# Mutations in a nanobody modelled against a Streptomyces NUDIX hydrolase

The target was a NUDIX hydrolase from Streptomyces.

Target sequence: MDDDARRAWSRTVAYFRCLDEHATHRHHFRHTDEDGNHWYFEAVPDRDELVVIKQPEVTGSGRLLRYSWQHLEDAHGFLTDQPIDPAEDPVETVTAEEFGRVWAG

Starting nanobody (VHH), numbered sequentially along the chain: EVQLVESGGGVVQPGRSLRLSCAASGFTLRLFRMHWVRQAPGKGLEWIGNIALLDFTNYNPSLKSLVTISRDDSTNTLYLQMNSLRAEDTAIYYCARNPKLGTRGGITYFAYWGKGTLVTVSS

Predicted starting complex, target first:
């Protein structure tokens, strides 16, 4: 990883970490895709956007993949940098308890 | 309405450099992880790299020293800079985007693709 990439990665971690550490309200969503993967999102407000800070996925085979500022990406996927728009996106609101159970595994 | 249009391909001599462009419309390019992929004649798709939020970039390790991905938010344009081109770099080059809610790794999960631009490295 060269110096420019290292700096960009550090800025990205810092951005999401700051949101996670200072959040006063958290929103939780689920999206089930056509392949049977269940995507979950914990999102917090940043200005006019709901920014995703935790993203567990339960694959169709039952495998749990977790993304956050502590684990931005791996060979299987990555933490979305797209804000959730509950009015436009095909997501359902879920409880913090349901999200927490999925996140813990 | 999402469109990606690559340009800048052509015939170049070995050892030269080339910059490809990908003009994006129907979405704000800065807000999405964007990828470059190539396909050499008779070969499968080869991922080159991507650029993500805050200009974080990842590259295929085999190509890392030869390529640089960047973007210009004011023109909604993605770039691929290629240096020290070799005959094996002859390929159709594509830009691509993930779906909004599907962030699975791997080329098979890219939702939108450009039509490609041909680069031929020939003496």
């Amino acid at each position: 990883m060269d110096d420019d990439a290292r700096r960009a990665w550090s800025r990205t971690v810092a951005y999401f970490r700051c949101l996670d550490e200072h959040a006063t309200h958290r929103h939780h969503f689920r999206h089930t895709d056509e392949d049977g993967n269940h995507w979950y999102f914990e999102a917090v407000p940043d200005r006019d956007e709901l920014v995703v800070i935790k993203q567990p996925e339960v694959t169709g085979s039952g495998r749990l993949l977790r993304y956050s500022w502590q684990h931005l990406e791996d060979a299987h996927g990555f933490l979305t940098d797209q804000p959730i728009d509950p009015a436009e996106d095909p997501v359902e609101t879920v409880t913090a308890e349901e999200f927490g159970r999925v996140w813990a595994g | 309405e999402v469109q990606l249009v690559e340009s800048g391909g052509g015939v170049v001599q070995p050892g030269r450099s080339l910059r490809l462009s990908c003009a994006a419309s129907g979405f704000t390019l800065r807000l999405f992880r964007m990828h470059w992929v190539r396909q050499a004649p008779g070969k499968g798709l080869e991922w080159i790299g991507n650029i993500a939020l805050l200009d974080f970039t990842n590259y295929n390790p085999s190509l890392k020293s030869l390529v640089t991905i960047s973007r210009d938010d004011s023109t909604n344009t993605l770039y691929l800079q290629m240096n020290s081109l070799r005959a094996e770099d002859t390929a159709i080059y594509y830009c691509a985007r993930n779906p909004k809610l599907g962030t699975r790794g791997g080329i098979t999960y890219f939702a939108y693709w450009g039509k490609g631009t041909l680069v031929t490295v020939s003496s």

All structures and binding outcomes were computational predictions, not measurements.

## G102D

The first candidate modified CDR3 through G102D, and its predicted affinity rose. Gly102 had only grazed target Trp39, whereas Asp102 rested against it, which may have outweighed the nearby like charge of target Asp33.

Elsewhere, binder Arg30 gained a salt bridge to target Glu49, and binder Leu31 and Leu101 reached target Pro83 and Phe41, respectively. Hydrogen bonds to target Asn37, Gln82 and Pro83 were lost. This candidate became the parent sequence, the basis for further mutation and comparison.

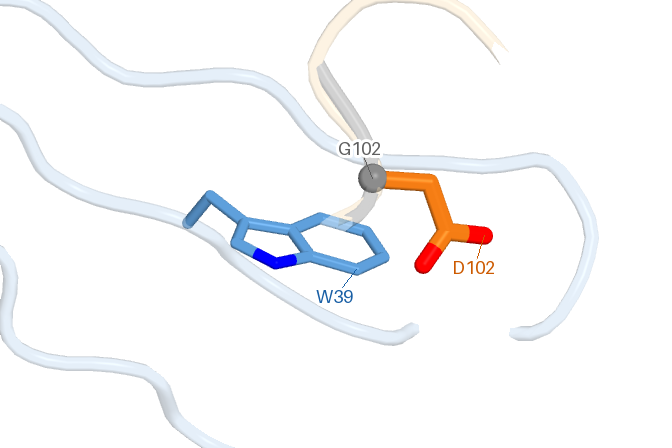
G102D beside target Trp39, with the old residue in gray, the new side chain in orange and the target in blue. Throughout, dashed lines are the polar contacts of just the one model drawn; the text goes by what most predictions agree on, which may be fewer bonds.

## R33V

Following R33V in CDR1, the target was predicted to be bound far more weakly than by the parent sequence. Arg33 had formed a salt bridge with target Glu73 and lain against target Phe78. The candidate could not be placed reliably, plausibly because valine has neither the charge nor the reach for these contacts.

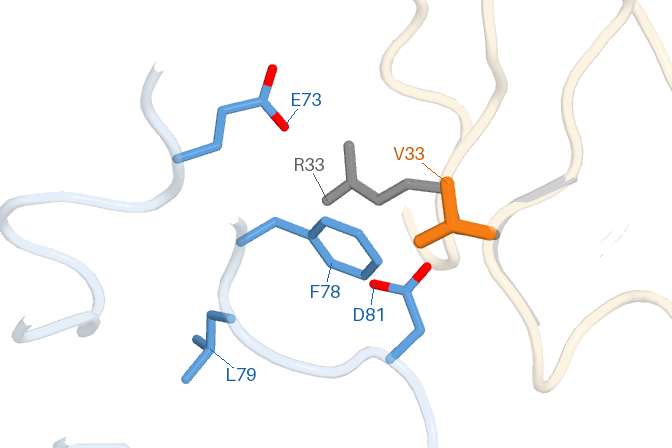
R33V overlaid on the parent's pose, with target Glu73, Phe78, Leu79 and Asp81.

## L54I

Under L54I in CDR2, modelled affinity dropped sharply. Leu54 had contacted target Arg11 and Thr12, both in a helix, and its backbone had hydrogen-bonded to Arg11. No dependable complex emerged. Isoleucine branches closer to the backbone and may have crowded that bond, although the contacts did not explain so large a loss.

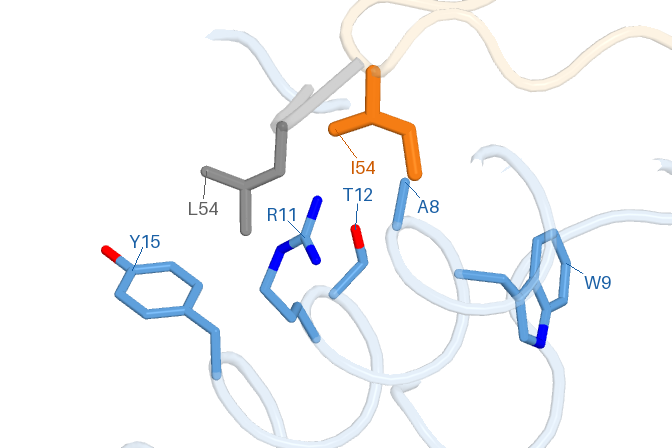
L54I near target Arg11, Thr12 and Tyr15.

## T103F

When T103F was made in CDR3, predicted binding fell steeply. Thr103 had hydrogen-bonded to target Trp39, Gln55 and the Phe78 backbone while nestling against Phe78 and Thr80. The candidate's binding mode was uncertain. Phenylalanine lacks the hydroxyl and was probably too bulky for this partly polar site.

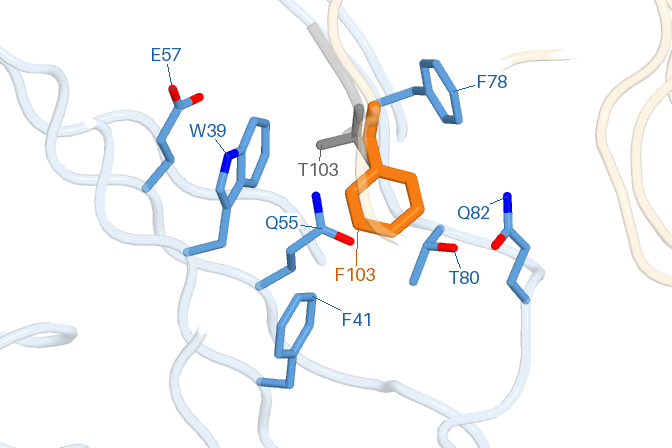
T103F among target Trp39, Gln55, Phe78 and Thr80.

## L29I+N58D+L101Y

The binder was modified through L29I+N58D+L101Y, and its computed affinity fell greatly. In CDR1, Leu29 had made no consistent target contact. In CDR2, Asn58 had hydrogen-bonded to target Glu73. In CDR3, Leu101 had sat against target His31, Phe41 and Pro90, with a backbone hydrogen bond to Gln82.

No reliable arrangement was found. Asp58 might have repelled target Glu73, or the Tyr101 hydroxyl might have suited its largely nonpolar surroundings poorly, but the three effects could not be separated.

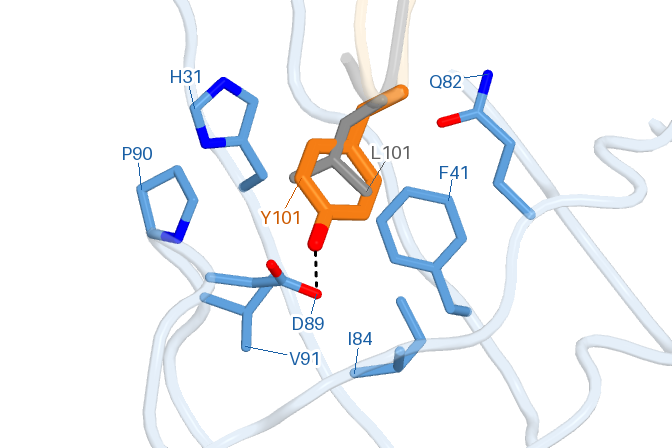
L101Y, one of the three mutations, with target His31, Phe41, Gln82 and Pro90.

## L54W

Following L54W, the target was expected to be bound less well than by the parent sequence. Trp54 kept contact with target Arg11 and Thr12 and reached Tyr15, but lost the backbone hydrogen bond to Arg11. Binder Lys100 regained a hydrogen bond to target Pro83, while the salt bridge to target Glu49 and hydrogen bonds to Gln82 and Trp39 disappeared. Together with L54I, this suggested that leucine's shape mattered more than hydrophobic bulk.

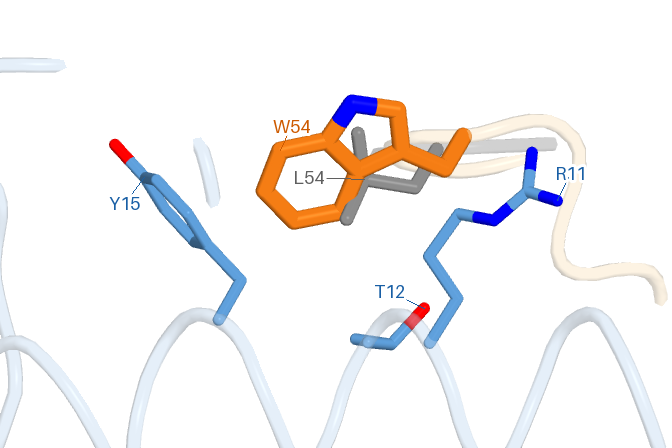
L54W with target Arg11, Thr12 and Tyr15.

## R104E

Under R104E in CDR3, predicted affinity went down markedly. Arg104 had lain against target Trp39 and formed a salt bridge with target Asp33. The candidate had no trustworthy placement. Charge reversal probably replaced attraction with repulsion, particularly with binder Asp102 already near the same aspartate.

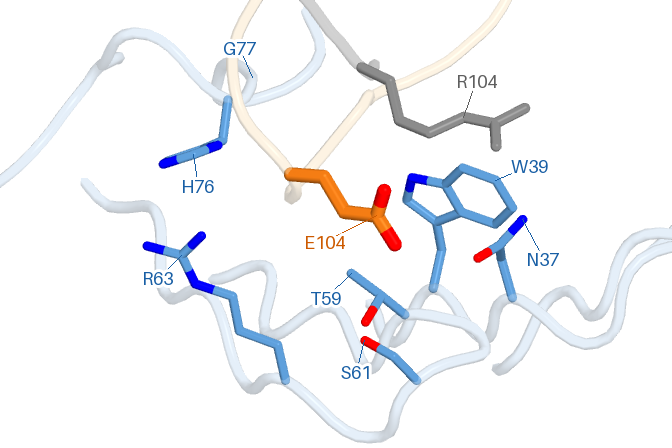
R104E overlaid on the parent's pose, near target Asn37, Trp39 and His76.

## L101K

When L101K was introduced, modelled binding became far weaker. The complex was too uncertain to assign new contacts. Lysine would have brought a charge into leucine's place among target His31, Phe41 and Pro90, where removing it from water was likely to be costly.

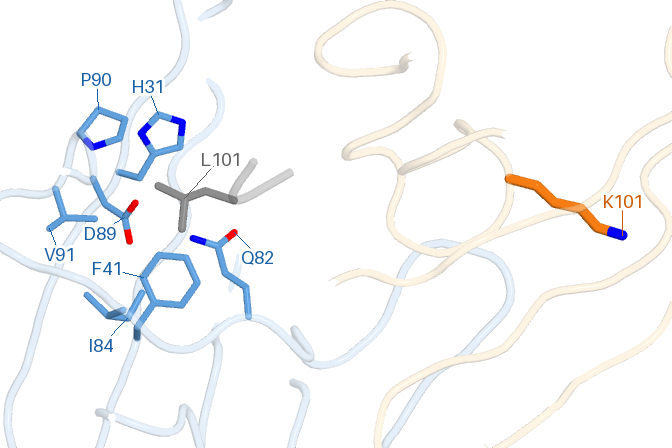
L101K overlaid on the parent's pose, with target His31, Phe41, Asp89 and Pro90.

## L101F

Modification through L101F left predicted affinity about level. Phe101 retained target His31 and Phe41 and added Ile84, Asp89 and Val91, but gave up Pro90 and the hydrogen bond to Gln82. Binder Lys100 no longer leaned on target Asp89, and the hydrogen bond to target Trp39 and salt bridge to Asp33 were lost. The site appeared to accept a larger hydrophobic group, with gains offset by losses. Leu101 was retained.

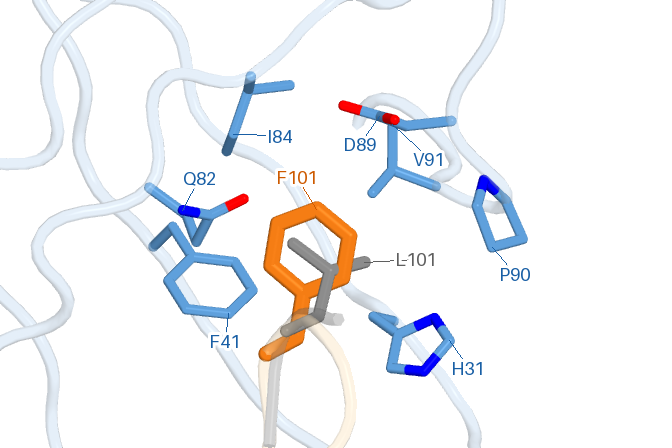
L101F among target His31, Phe41, Ile84, Asp89 and Val91.

## L31H

Following L31H in CDR1, the target was predicted to be bound far better than by the parent sequence. Binder Leu31 had contacted only target Pro83. Histidine preserved that contact, hydrogen-bonded to target Glu49 and paired its backbone with that of target Gln82. Binder Leu101 also settled against Gln82, while binder Lys100 lost its packing against target Asp89.

The imidazole ring probably suited this spot because it could both cover proline and donate a hydrogen bond to a carboxylate. L31H joined G102D in the parent sequence.

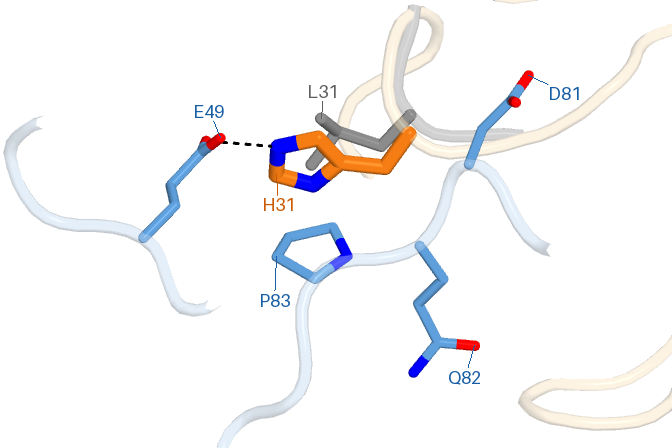
L31H with target Glu49, Asp81, Gln82 and Pro83.

## T103H

Under T103H, computed affinity declined steeply. His103 kept the backbone pairing with target Phe78 and touched Trp39, Phe41, Phe78 and Thr80. It exchanged threonine's other hydrogen bonds for bonds to target Thr80 and Gln82. Binder Arg104 gained a salt bridge to target Asp35, while binder Leu101 and Asp102 lost packing against target Gln82 and Trp39, respectively. The added contacts apparently could not replace those of a small hydroxyl.

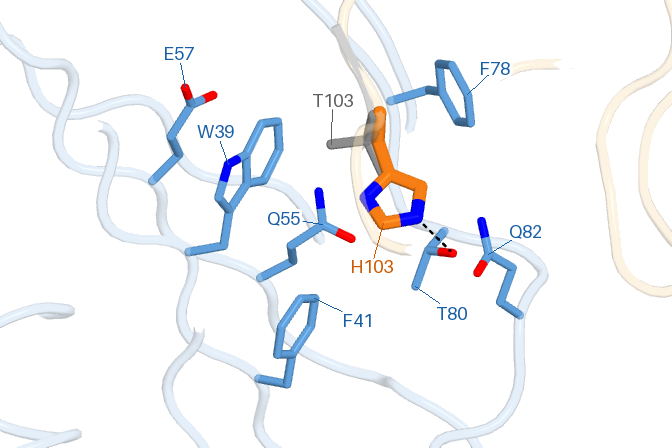
T103H among target Trp39, Phe41, Gln55, Phe78, Thr80 and Gln82.

## F32S+L101H+R104A

When F32S+L101H+R104A was made, predicted binding dropped heavily. In the parent sequence, CDR1 Phe32 had rested on target Gln82, Leu101 had occupied the patch around target Phe41, and Arg104 had engaged target Asp33 and Trp39. No credible complex was obtained. Shortening two side chains and making a third more polar could have weakened all three sites, and no single mutation could be blamed.

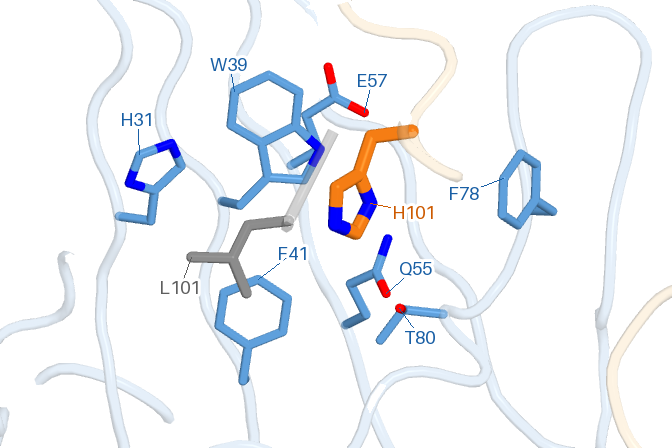
L101H from the triple mutant, overlaid on the parent's pose near target His31, Trp39 and Phe41.

## F56I

CDR2 was modified through F56I, and modelled affinity fell. Phe56 had contacted target Ala8 and Trp9 in a helix and Glu73 in a loop. Ile56 kept the first two but traded Glu73 for target Thr12, which binder Leu54 now also touched. A flat aromatic ring seemed better able to span helix and loop.

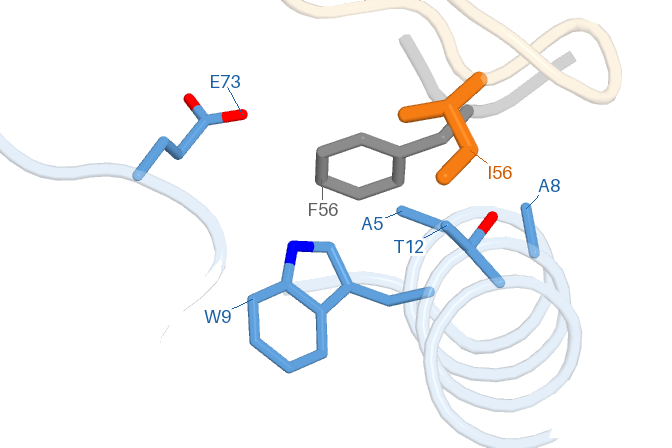
F56I with target Ala8, Trp9, Thr12 and Glu73.

## T103N

Following T103N, the target was expected to be bound more weakly than by the parent sequence. Asn103 retained the backbone pairing with target Phe78 and the packing against Phe78 and Thr80. Like histidine, it hydrogen-bonded to target Thr80 and Gln82 instead of Trp39 and Gln55. Binder Leu53 also lost its backbone hydrogen bond to target Thr12. Asparagine's smaller size may explain why it cost less than either ring.

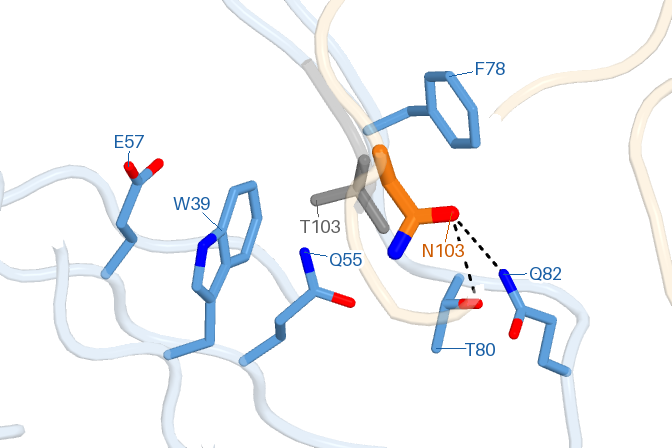
T103N among target Trp39, Gln55, Phe78, Thr80 and Gln82.

## F56Y+K100E+G105R

Under F56Y+K100E+G105R, predicted affinity went up. Tyr56 kept phenylalanine's contacts. In CDR3, Lys100 had touched target Gln82 and formed a salt bridge with Asp89, whereas Glu100 merely brushed Gln82. Arg105 preserved glycine's backbone pairing with target His76 and added a salt bridge to Glu73, a hydrogen bond to the Asp74 backbone, and packing against Ala75 and His76.

Arginine's fit to this acidic target loop was a plausible contributor, but none of the mutations was tested alone. All three entered the parent sequence.

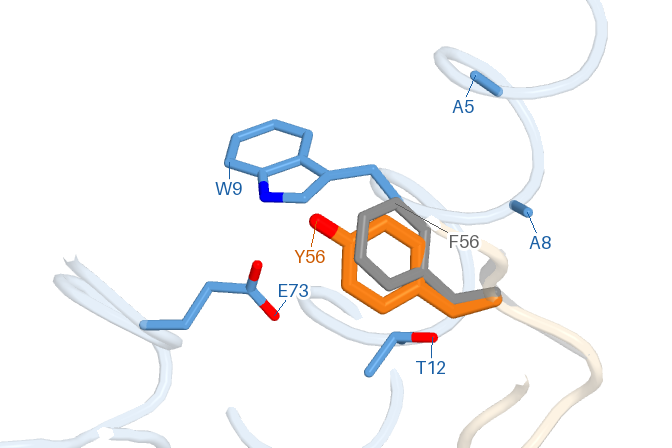
F56Y, one of the three mutations, with target Ala8, Trp9 and Glu73.

## L101T

When L101T was introduced, computed binding decreased greatly. Thr101 reached only target Pro90, losing His31, Phe41 and Gln82, and binder Thr103 lost its hydrogen bond to target Trp39. Threonine was probably too short and polar to fill a site that had accommodated leucine and phenylalanine.

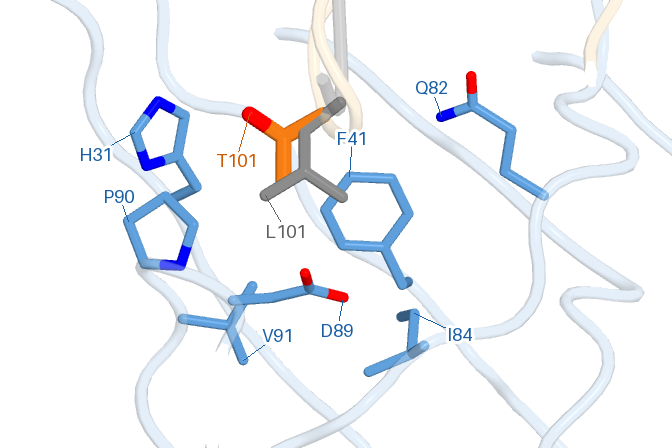
L101T with target His31, Phe41, Gln82 and Pro90.

## Y56S

The binder was modified through Y56S, and its predicted affinity fell sharply. Tyr56 had covered target Ala8, Trp9 and Glu73, whereas Ser56 made only glancing contact with Ala8 and Thr12. Binder Leu101 also lost its contacts with target Gln82, and binder Asp102 its packing against target Trp39. The loss exceeded that from isoleucine, consistent with a need for broad nonpolar surface here.

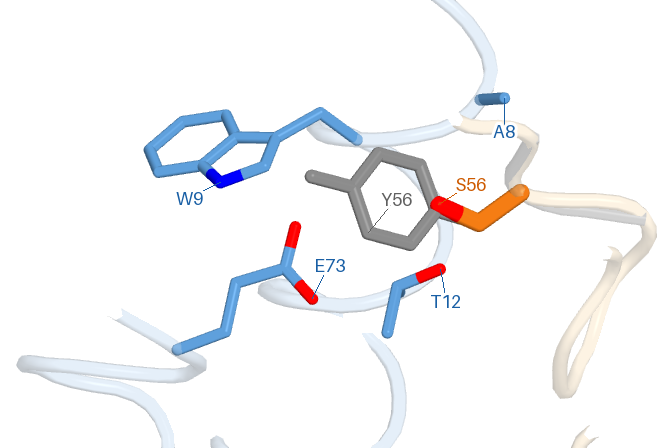
Y56S with target Ala8, Trp9, Thr12 and Glu73.

## L31H+F56Y+K100E+G102D+G105R

The best candidate carried these five mutations. It was predicted to bind far better than the starting nanobody, with a confidently modelled interface.

Final sequence: EVQLVESGGGVVQPGRSLRLSCAASGFTLRHFRMHWVRQAPGKGLEWIGNIALLDYTNYNPSLKSLVTISRDDSTNTLYLQMNSLRAEDTAIYYCARNPELDTRRGITYFAYWGKGTLVTVSS

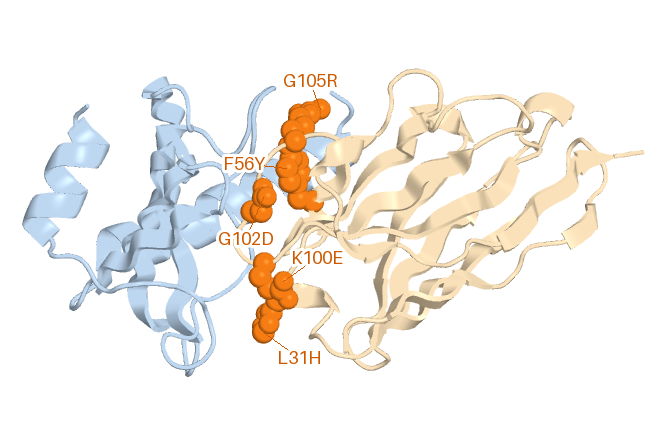
The final complex, with the target in pale blue, the binder in pale orange and side chains that differ from the start as orange spheres.

The predictions favored a CDR3 with a sizeable hydrophobic residue at 101, leucine or phenylalanine, against target His31 and Phe41, and a compact threonine at 103 bonding to target Trp39, Gln55 and Phe78. Aspartate was preferred to glycine at 102. Arginines at binder positions 33 and 104 matched target Glu73 and Asp33, and binder Arg105 also engaged Glu73, although it was assessed only in combination.

In CDR1, histidine was favored over leucine at 31, where it joined binder Arg30 in contacting target Glu49. In CDR2, the helical target surface was best met by leucine at 54, beside the unvaried Leu53, and an aromatic ring at 56.

The predictions argued against removing the positive charge at 33 or reversing it at 104, placing a charged or small polar residue at 101, enlarging 103, reshaping 54, and losing the ring at 56.